Substitutions in a minibinder against a cupin domain-containing protein

The target was a cupin domain-containing protein from Pseudonocardiaceae.

Target sequence: MPGTRPGRHHPPVGFAVMRKLISAPLVQQAESRGLLKLEGGITWERLTPCDVPGVDFLKITYDVGGASCADGLRQTHNGHEFGYLLSGRLCVTVGFDTTEIGPGDSIYFDSSTPHRLYNPGNEPAVGIWMVHAPFAE

Starting minibinder sequence: GEYEIAEGVTVKILSKREFDIFVPAELAEIYKGPSAMLNIVLDAYAVVREQEMGIPISPSIYYSPLTFEVKTEPVEKDGKKYVVFKVKKLPN

The predicted pose of the binder on its target:
């Protein structure tokens, strides 16, 4: 079952689990994923069948012109980010390096480096992404 | 009404499909991360469903095909700065 979400309030720490815990299924079926549609033309689908602390394992779709943040801005966050593109194209800026990736390409960077990704192509860009943010606390 | 779902984070229910999550500005970048955002949206939605149904609802329903549209904007409320996550539950 999802990590530590008992009761009405679920603080980010490992509160009581406990609840209840239905064991997480081994398989997350595509038709039953939680899905967030965001401003900027991006869709996030969580691929883990439950919350896994410190891990984002996602299918991300960038619509045409879709971007991880507004032009001129960059993101930073804690962790190591890995991506594998399934279809389409993505322009990736990490620090001062800009490159384009296509289907079958994989990428790694330290997420604390300013970065931005966007779809410069004419079809959706779809990939598998993982961000691992070990709890440093 | 407004309901606290984490320290400093509250949800304001607008309808059974629309709710706003007020996140203190100093925490906004944390909650904008993919898993953190989905988690807080699910926590808020559980509160929405609990208020609608009158029984406790677990936010840990990972097997449901739940689609949410999320928009964020900065706001100031009672002299404090927040980023509000405006959430709409979309049809499956």
């Amino acid at each position: 079952m999802p990590g530590t979400r008992p009761g009405r309030h679920h603080p980010p720490v490992g509160f009581a689990v406990m609840r209840k815990l239905i064991s997480a299924p081994l398989v997350q079926q595509a038709e039953s994923r939680g899905l967030l549609k965001l401003e900027g033309g991006i869709t996030w689908e969580r691929l883990t069948p439950c919350d896994v602390p410190g891990v984002d394992f996602l299918k991300i779709t960038y619509d045409v012109g879709g971007a991880s943040c507004a032009d001129g801005l960059r993101q930073t966050h804690n962790g190591h980010e890995f991506g594998y593109l399934l279809s389409g194209r993505l322009c990736v800026t990490v620090g001062f390096d800009t490159t384009e990736i296509g289907p079958g390409d994989s990428i790694y960077f330290d997420s604390s480096t300013p970065h931005r990704l966007y779809n410069p192509g004419n079809e959706p860009a779809v990939g598998i992404w993982m961000v691992h943010a070990p709890f440093a606390e | 009404g407004e309901y606290e779902i984490a320290e400093g984070v509250t949800v304001k229910i607008l309808s059974k499909r629309e709710f706003d999550i007020f996140v203190p500005a100093e925490l906004a970048e944390i909650y904008k991360g993919p898993s953190a955002m989905l988690n807080i949206v699910l926590d808020a939605y559980a509160v929405v469903r609990e208020q609608e149904m009158g029984i406790p609802i677990s936010p840990s329903i990972y097997y449901s095909p739940l689609t949410f549209e999320v928009k964020t904007e900065p706001v100031e409320k009672d002299g404090k700065k927040y980023v509000v996550f405006k959430v709409k539950k979309l049809p499956n």

All structures and binding effects here were computed rather than measured, so each is a prediction.

1. When the binder underwent A6L, its complex with the target was predicted to form about as readily. Position 6, in the binder's first strand, made no lasting contact as either alanine or leucine, so the extra hydrophobic surface probably had nothing to pack against. The starting design remained the running best.

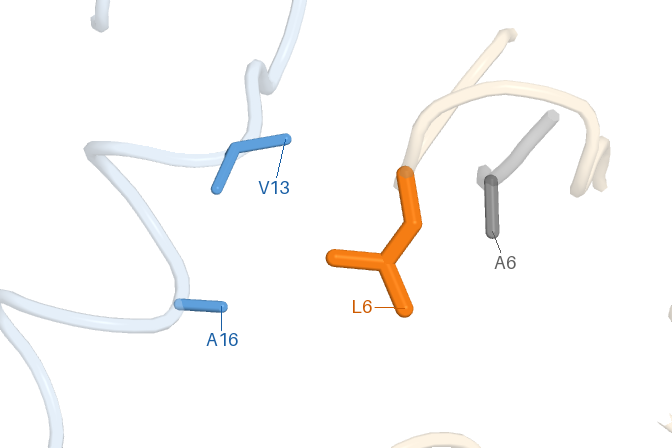
A6L near target V13 and A16, with the old side chain gray, the new one orange and target residues blue. Each close-up shows one of several predicted models, with close polar atoms joined by dashes; the text counts only contacts that most of the models share.

2. With M37F, the binder appeared in the model to bind more tightly. On binder helix 2, both methionine and phenylalanine lay against target L36, L38 and W44, a hydrophobic patch. The binder also shifted, bringing its I5 and D43 against target F15 and its N39 against target R19, so the gain may have arisen away from the ring itself. M37F was carried forward.

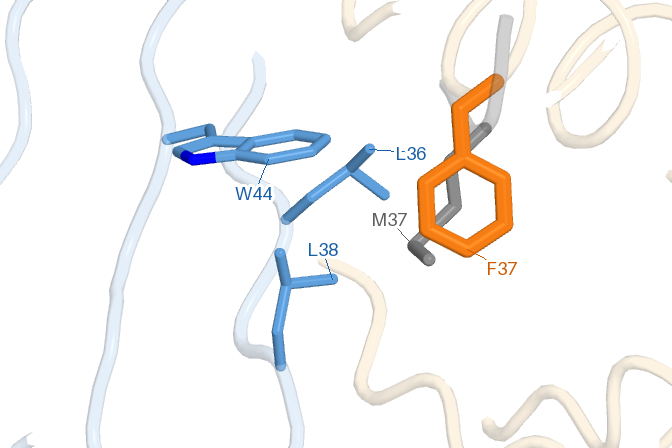
M37F with target L36, L38 and W44.

3. Relative to the running best, L66Y made the design a better predicted binder. The leucine, in a binder loop, had offered only backbone hydrogen bonding to target L35. Tyrosine preserved this and also packed against target G34, L35 and L36, suggesting that its broad ring covered surface the leucine had missed. L66Y was kept.

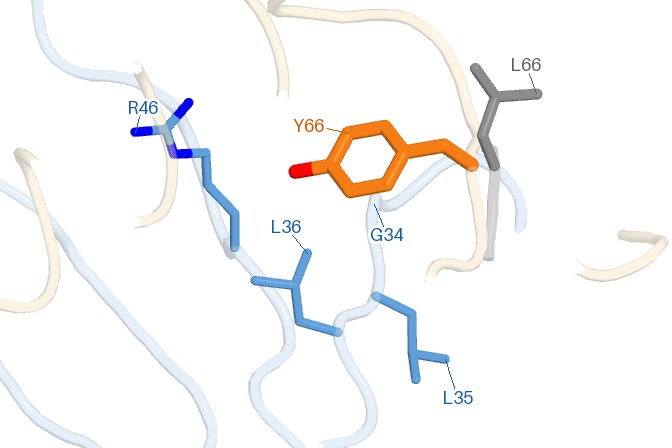
L66Y with target G34, L35, L36 and R46.

4. Incorporating Y62R, Y63K and V70H greatly reduced predicted affinity. In binder helix 3, Y62 had rested on target M18, R19 and I22, and Y63 on target I22, A24, P25 and P49. Binder V70, in strand 4, had touched target L36. The variant could not be placed reliably on the target. Charged or polar groups plausibly suited these largely nonpolar surfaces poorly, but no single substitution could be blamed, and all were discarded.

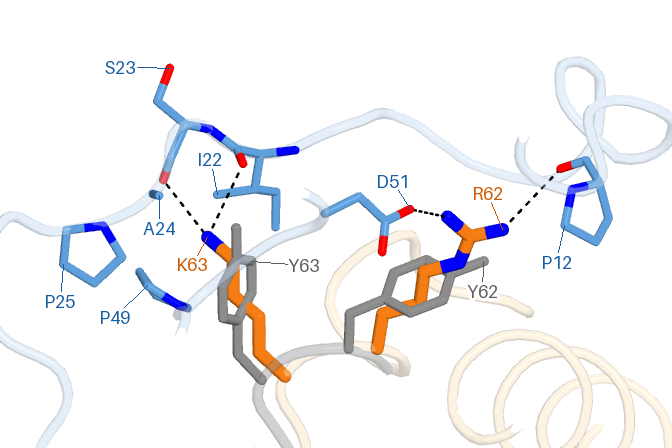
Y62R and Y63K with target I22, A24, P25, P49 and nearby residues.

5. When the binder underwent the reversion F37M, the complex was predicted to form about as readily. Methionine still met target L36 and W44, although it did not reach target L38. With binder Y66 now present, the advantage of phenylalanine in round 2 was no longer evident. The running best retained F37.

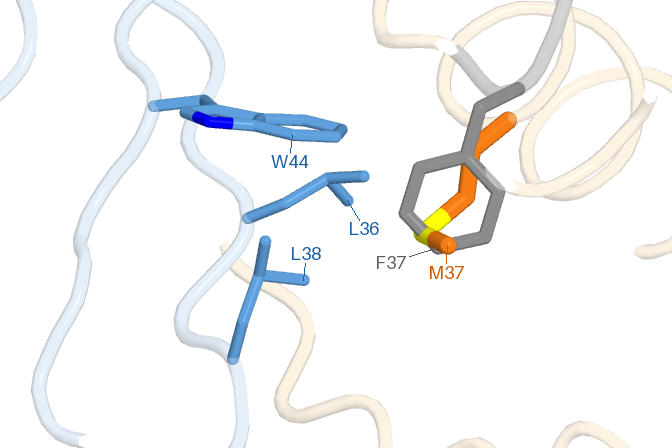
F37M with target L36, L38 and W44.

6. With P65Y, the modeled binder appeared to bind less tightly. The loop proline had touched target S32, whereas tyrosine reached target E31, S32 and L35. Wider contact was therefore not enough. Proline restricts the backbone, and it may have held this binder loop in a useful shape ahead of strand 4. P65 stayed.

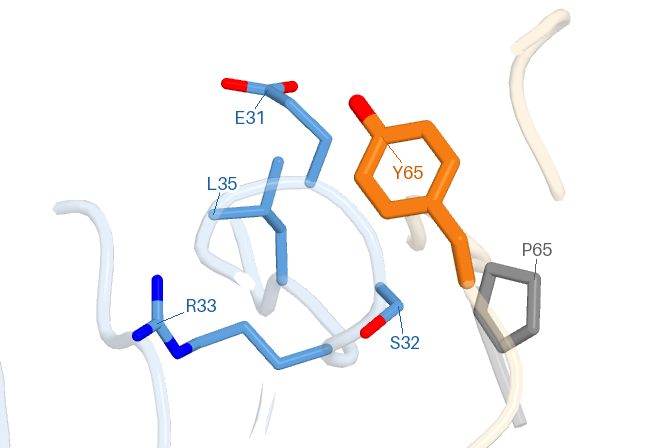
P65Y with target E31, S32, R33 and L35.

7. Relative to the running best, F68D, E69D and L90R made the design a far poorer predicted binder. F68, in binder strand 4, had packed against target L36 and paired its backbone with target L35 and K37. Binder E69 and the loop residue L90 had only grazed target K37. No dependable bound arrangement emerged for the variant. Placing a carboxylate beside a leucine was a plausible cause, though it was not tested alone. The set was dropped.

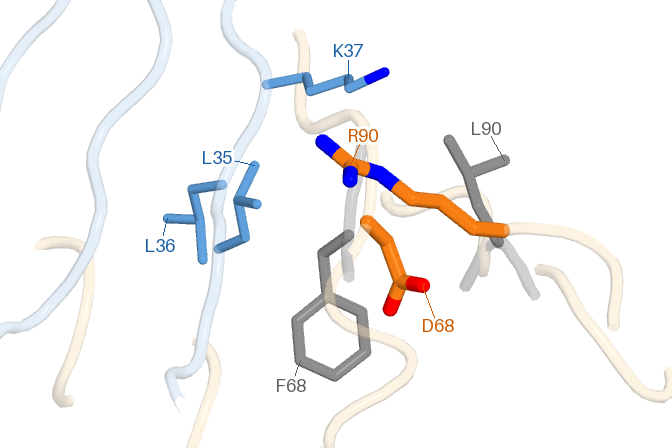
F68D and L90R, overlaid on the earlier design's pose, with target L35, L36 and K37.

8. Incorporating V70M reduced predicted affinity. Valine had touched target L36 and hydrogen-bonded through its backbone to target K37. Methionine kept these contacts, adding packing with target L38 and backbone pairing with target E39, so the contacts did not explain the loss. Perhaps the β-branched valine supported binder strand 4 better than a long, flexible side chain did. V70 was retained.

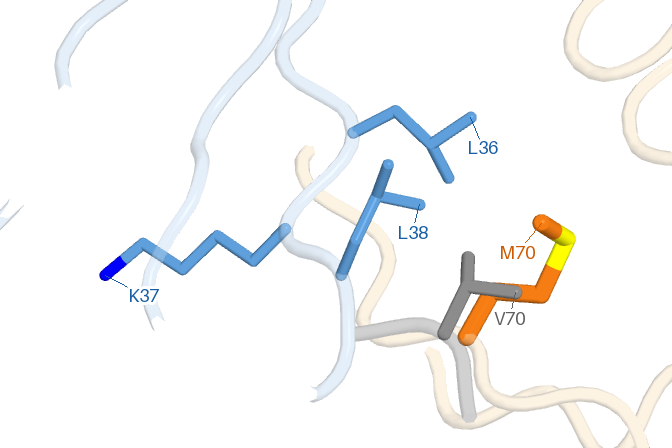
V70M with target L36, K37 and L38.

9. When the binder underwent F68Y, the complex was predicted to form far less readily. Tyrosine kept both the backbone pairing with target L35 and K37 and the packing against target L36. However, the binder moved, separating its F37 from target L36 and its N39 from target R19. The added hydroxyl may have been hard to accommodate in this particular arrangement. The substitution was rejected.

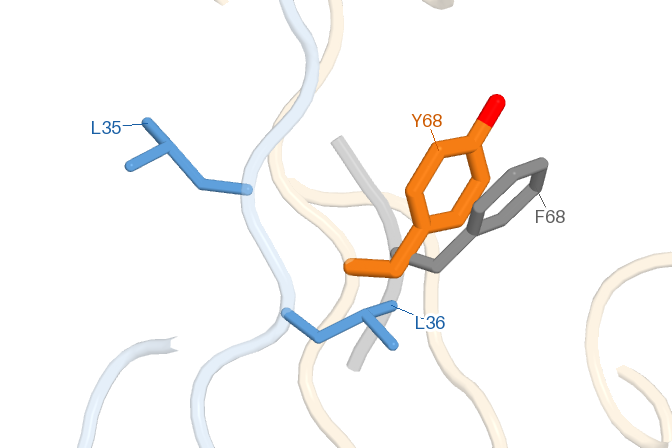
F68Y with target L35 and L36.

10. With G33R, F37M and S58D, the binder appeared in the model to bind more tightly. Binder G33, in a loop, had only brushed target H77. In the shifted complex, arginine formed salt bridges with target D51 and D56 and hydrogen-bonded to the backbone of target V55. Binder M37 kept target L36 and W44 but lost target L38, while loop position 58 gave up a faint contact with target M18. Charge pairing was an attractive explanation, but the arginine's contribution was not isolated. All three were carried forward.

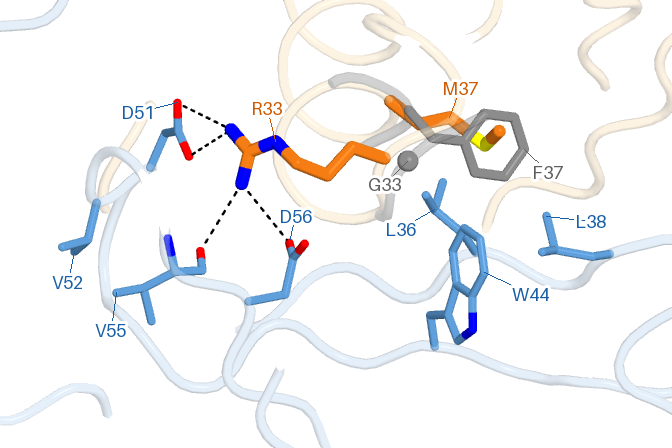
F37M and G33R with target L36, L38, W44, D51, V55 and D56.

11. Relative to the running best, S35D made the design a much poorer predicted binder. Serine, in binder helix 2, had sat against target D51 while its backbone hydrogen-bonded to target R46 and D56. Aspartate put a negative charge close to target D51 and D56. Repulsion probably drove the accompanying shift, in which binder R33 lost its salt bridge to target D51. S35 was kept.

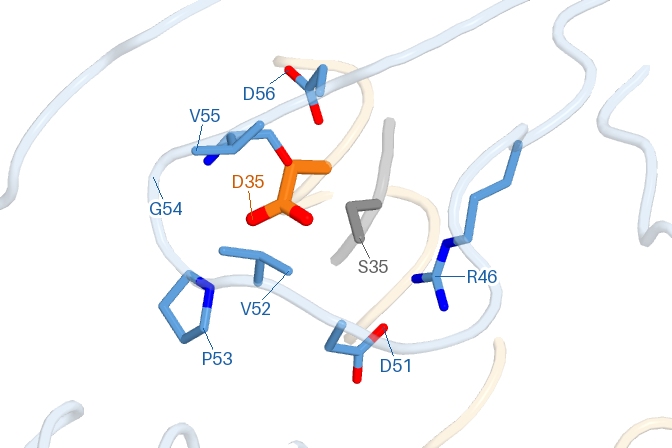
S35D with target R46, D51, D56 and nearby residues.

12. Incorporating E4Y, Y66S and L90F reduced predicted affinity. In binder strand 1, position 4 exchanged backbone hydrogen bonding to target H10 for glancing contact with target G3 and R5. Binder Y66 by now offered only backbone pairing with target L35, which serine preserved, and binder F90 lay against target K37 as leucine had. The binder shifted, and its Y62 left target S23, A24 and P25. The cause could not be assigned to one substitution, and none was kept.

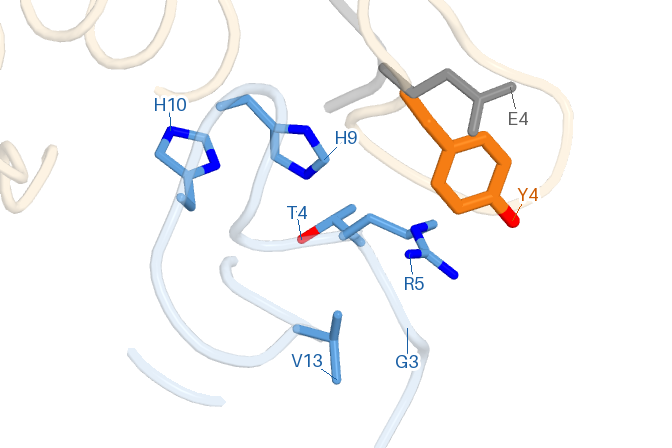
E4Y with target G3, R5, H10 and nearby residues.

13. When the binder underwent Y3R, the complex was predicted to form about as readily. The tyrosine in binder strand 1 had only skimmed target H10, and arginine found no stable partner. There was apparently little to lose at this position, and the running best was unchanged.

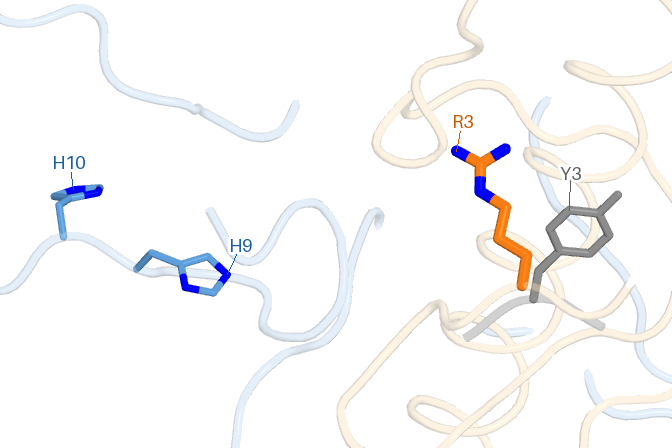
Y3R with target H9 and H10.

14. With E4D, the modeled binder appeared to bind about as tightly. The shorter aspartate preserved the negative charge but traded backbone hydrogen bonding to target H10 for a marginal contact with target R8. That bonding therefore seemed to contribute little. Binder E4 stayed.

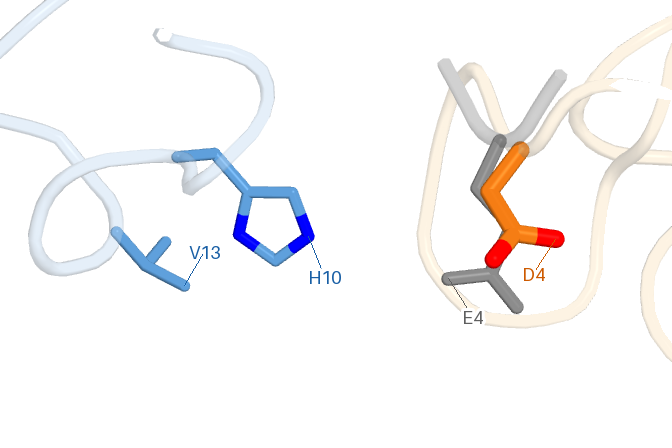
E4D with target H10 and V13.

15. Relative to the running best, P65V made the design a far poorer predicted binder. Proline had lightly touched target E31, S32 and R33. Valine packed more fully against target E31 and S32, but the binder moved and its own R33 lost contacts with target D51, V55 and D56. As in round 6, more local packing came with a worse result, supporting a role for proline in shaping the loop. P65 was retained.

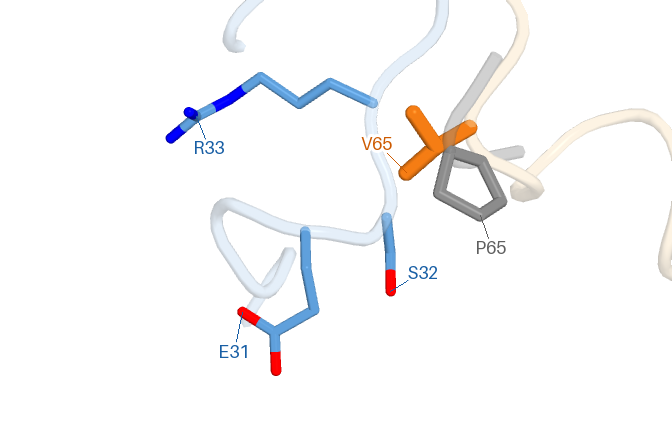
P65V with target E31, S32 and R33.

16. Incorporating F68Y into the current running best left predicted affinity about the same. Backbone pairing with target L35 and K37 survived, although packing against target L36 was lost. The contrast with round 9 suggested that the cost of the hydroxyl depended on the rest of the binder, which now carried the substitutions of round 10. F68 stayed.

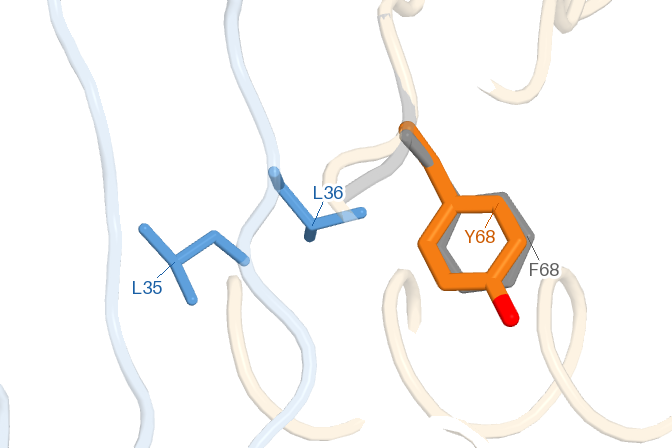
F68Y beside target L35 and L36.

17. When the binder underwent V41T, the complex was predicted to form more readily. Valine in binder helix 2 had packed against target L36, which the similarly sized but more polar threonine scarcely reached. The binder settled differently: its I5 and D43 met target F15, and its N39 hydrogen-bonded to the backbone of target C50. This repositioning may have supplied the gain, even though binder R33 lost contacts with target D51, V55 and D56. V41T was carried forward.

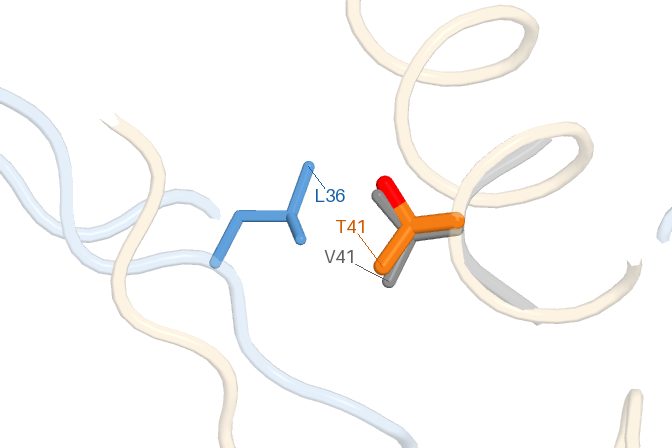
V41T with target L36.

18. With E50N, Y62R and K71R, the binder appeared in the model to bind far less tightly. E50, in binder helix 2, had packed against and hydrogen-bonded to target H9, whereas asparagine held no contact. Binder Y62 had lain against target M18, R19 and C50. Its replacement formed a salt bridge with target D51 but brought positive charge close to target R19. Position 71, in binder strand 4, touched target E39 either way. Repulsion and lost packing may both have contributed, and the set was discarded.

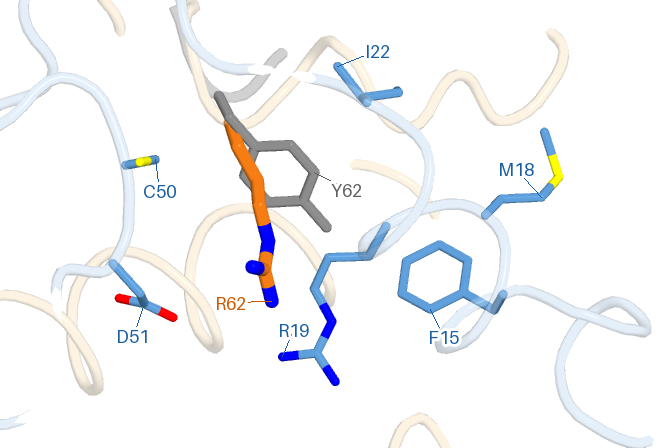
Y62R with target M18, R19, C50, D51 and nearby residues.

19. Relative to the running best, Y63R made the design a much poorer predicted binder. The tyrosine in binder helix 3 had packed against target P25, P49 and C50 and hydrogen-bonded to the backbone of that cysteine. Arginine bonded only to the backbone of target S23, and the binder shifted. Aromatic rings stack well on prolines, and a flexible, charged side chain probably could not reproduce that fit. Y63 was retained.

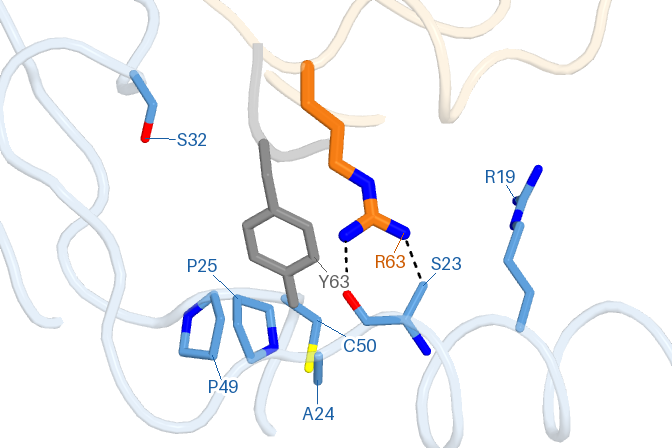
Y63R with target S23, P25, P49, C50 and nearby residues.

The best design overall came from round 17. It differed from the start by G33R, V41T, S58D and L66Y, with position 37 back at methionine. It was predicted to bind far better than the starting design, and its interface was modeled with confidence.

Final minibinder sequence: GEYEIAEGVTVKILSKREFDIFVPAELAEIYKRPSAMLNITLDAYAVVREQEMGIPIDPSIYYSPYTFEVKTEPVEKDGKKYVVFKVKKLPN

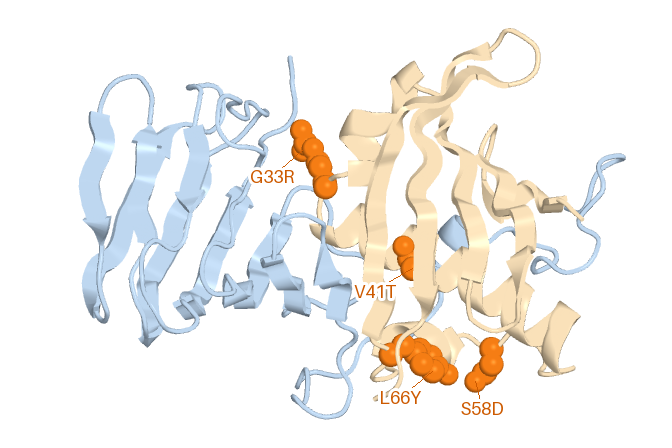
The whole final complex, with the target pale blue, the binder pale orange and the side chains that differ from the start as orange spheres.

Taken together, the predictions favored a binder whose loop and fourth strand paired backbone to backbone with the target, through binder positions 66, 68 and 70 against target L35 and K37. In this binder segment they preferred proline at 65 to tyrosine or valine, tyrosine at 66 to leucine, and valine at 70 to methionine. Phenylalanine was the safer choice at 68, since tyrosine was tolerated in only one background.

In binder helix 2, the predictions favored a hydrophobic methionine or phenylalanine at 37 against target L36 and W44, a small neutral serine at 35, and threonine over valine at 41. The final interface also rested on binder P34 against target W44 and L58, binder A46 and V47 against target F15, binder D43 paired with target R19, and binder E50 bonded to target H9. In helix 3, tyrosines were favored at 62, against target M18 and R19, and at 63, against target P25 and P49. Arginine at binder position 33 arrived in a favorable set, but its salt bridges did not persist in the final model.

The predictions argued against an acidic residue at binder position 35, beside target D51 and D56, and against replacing the loop proline. They also disfavored every variant that exchanged an aromatic residue at binder position 62, 63 or 68 for a charged one, although only Y63R showed this in isolation.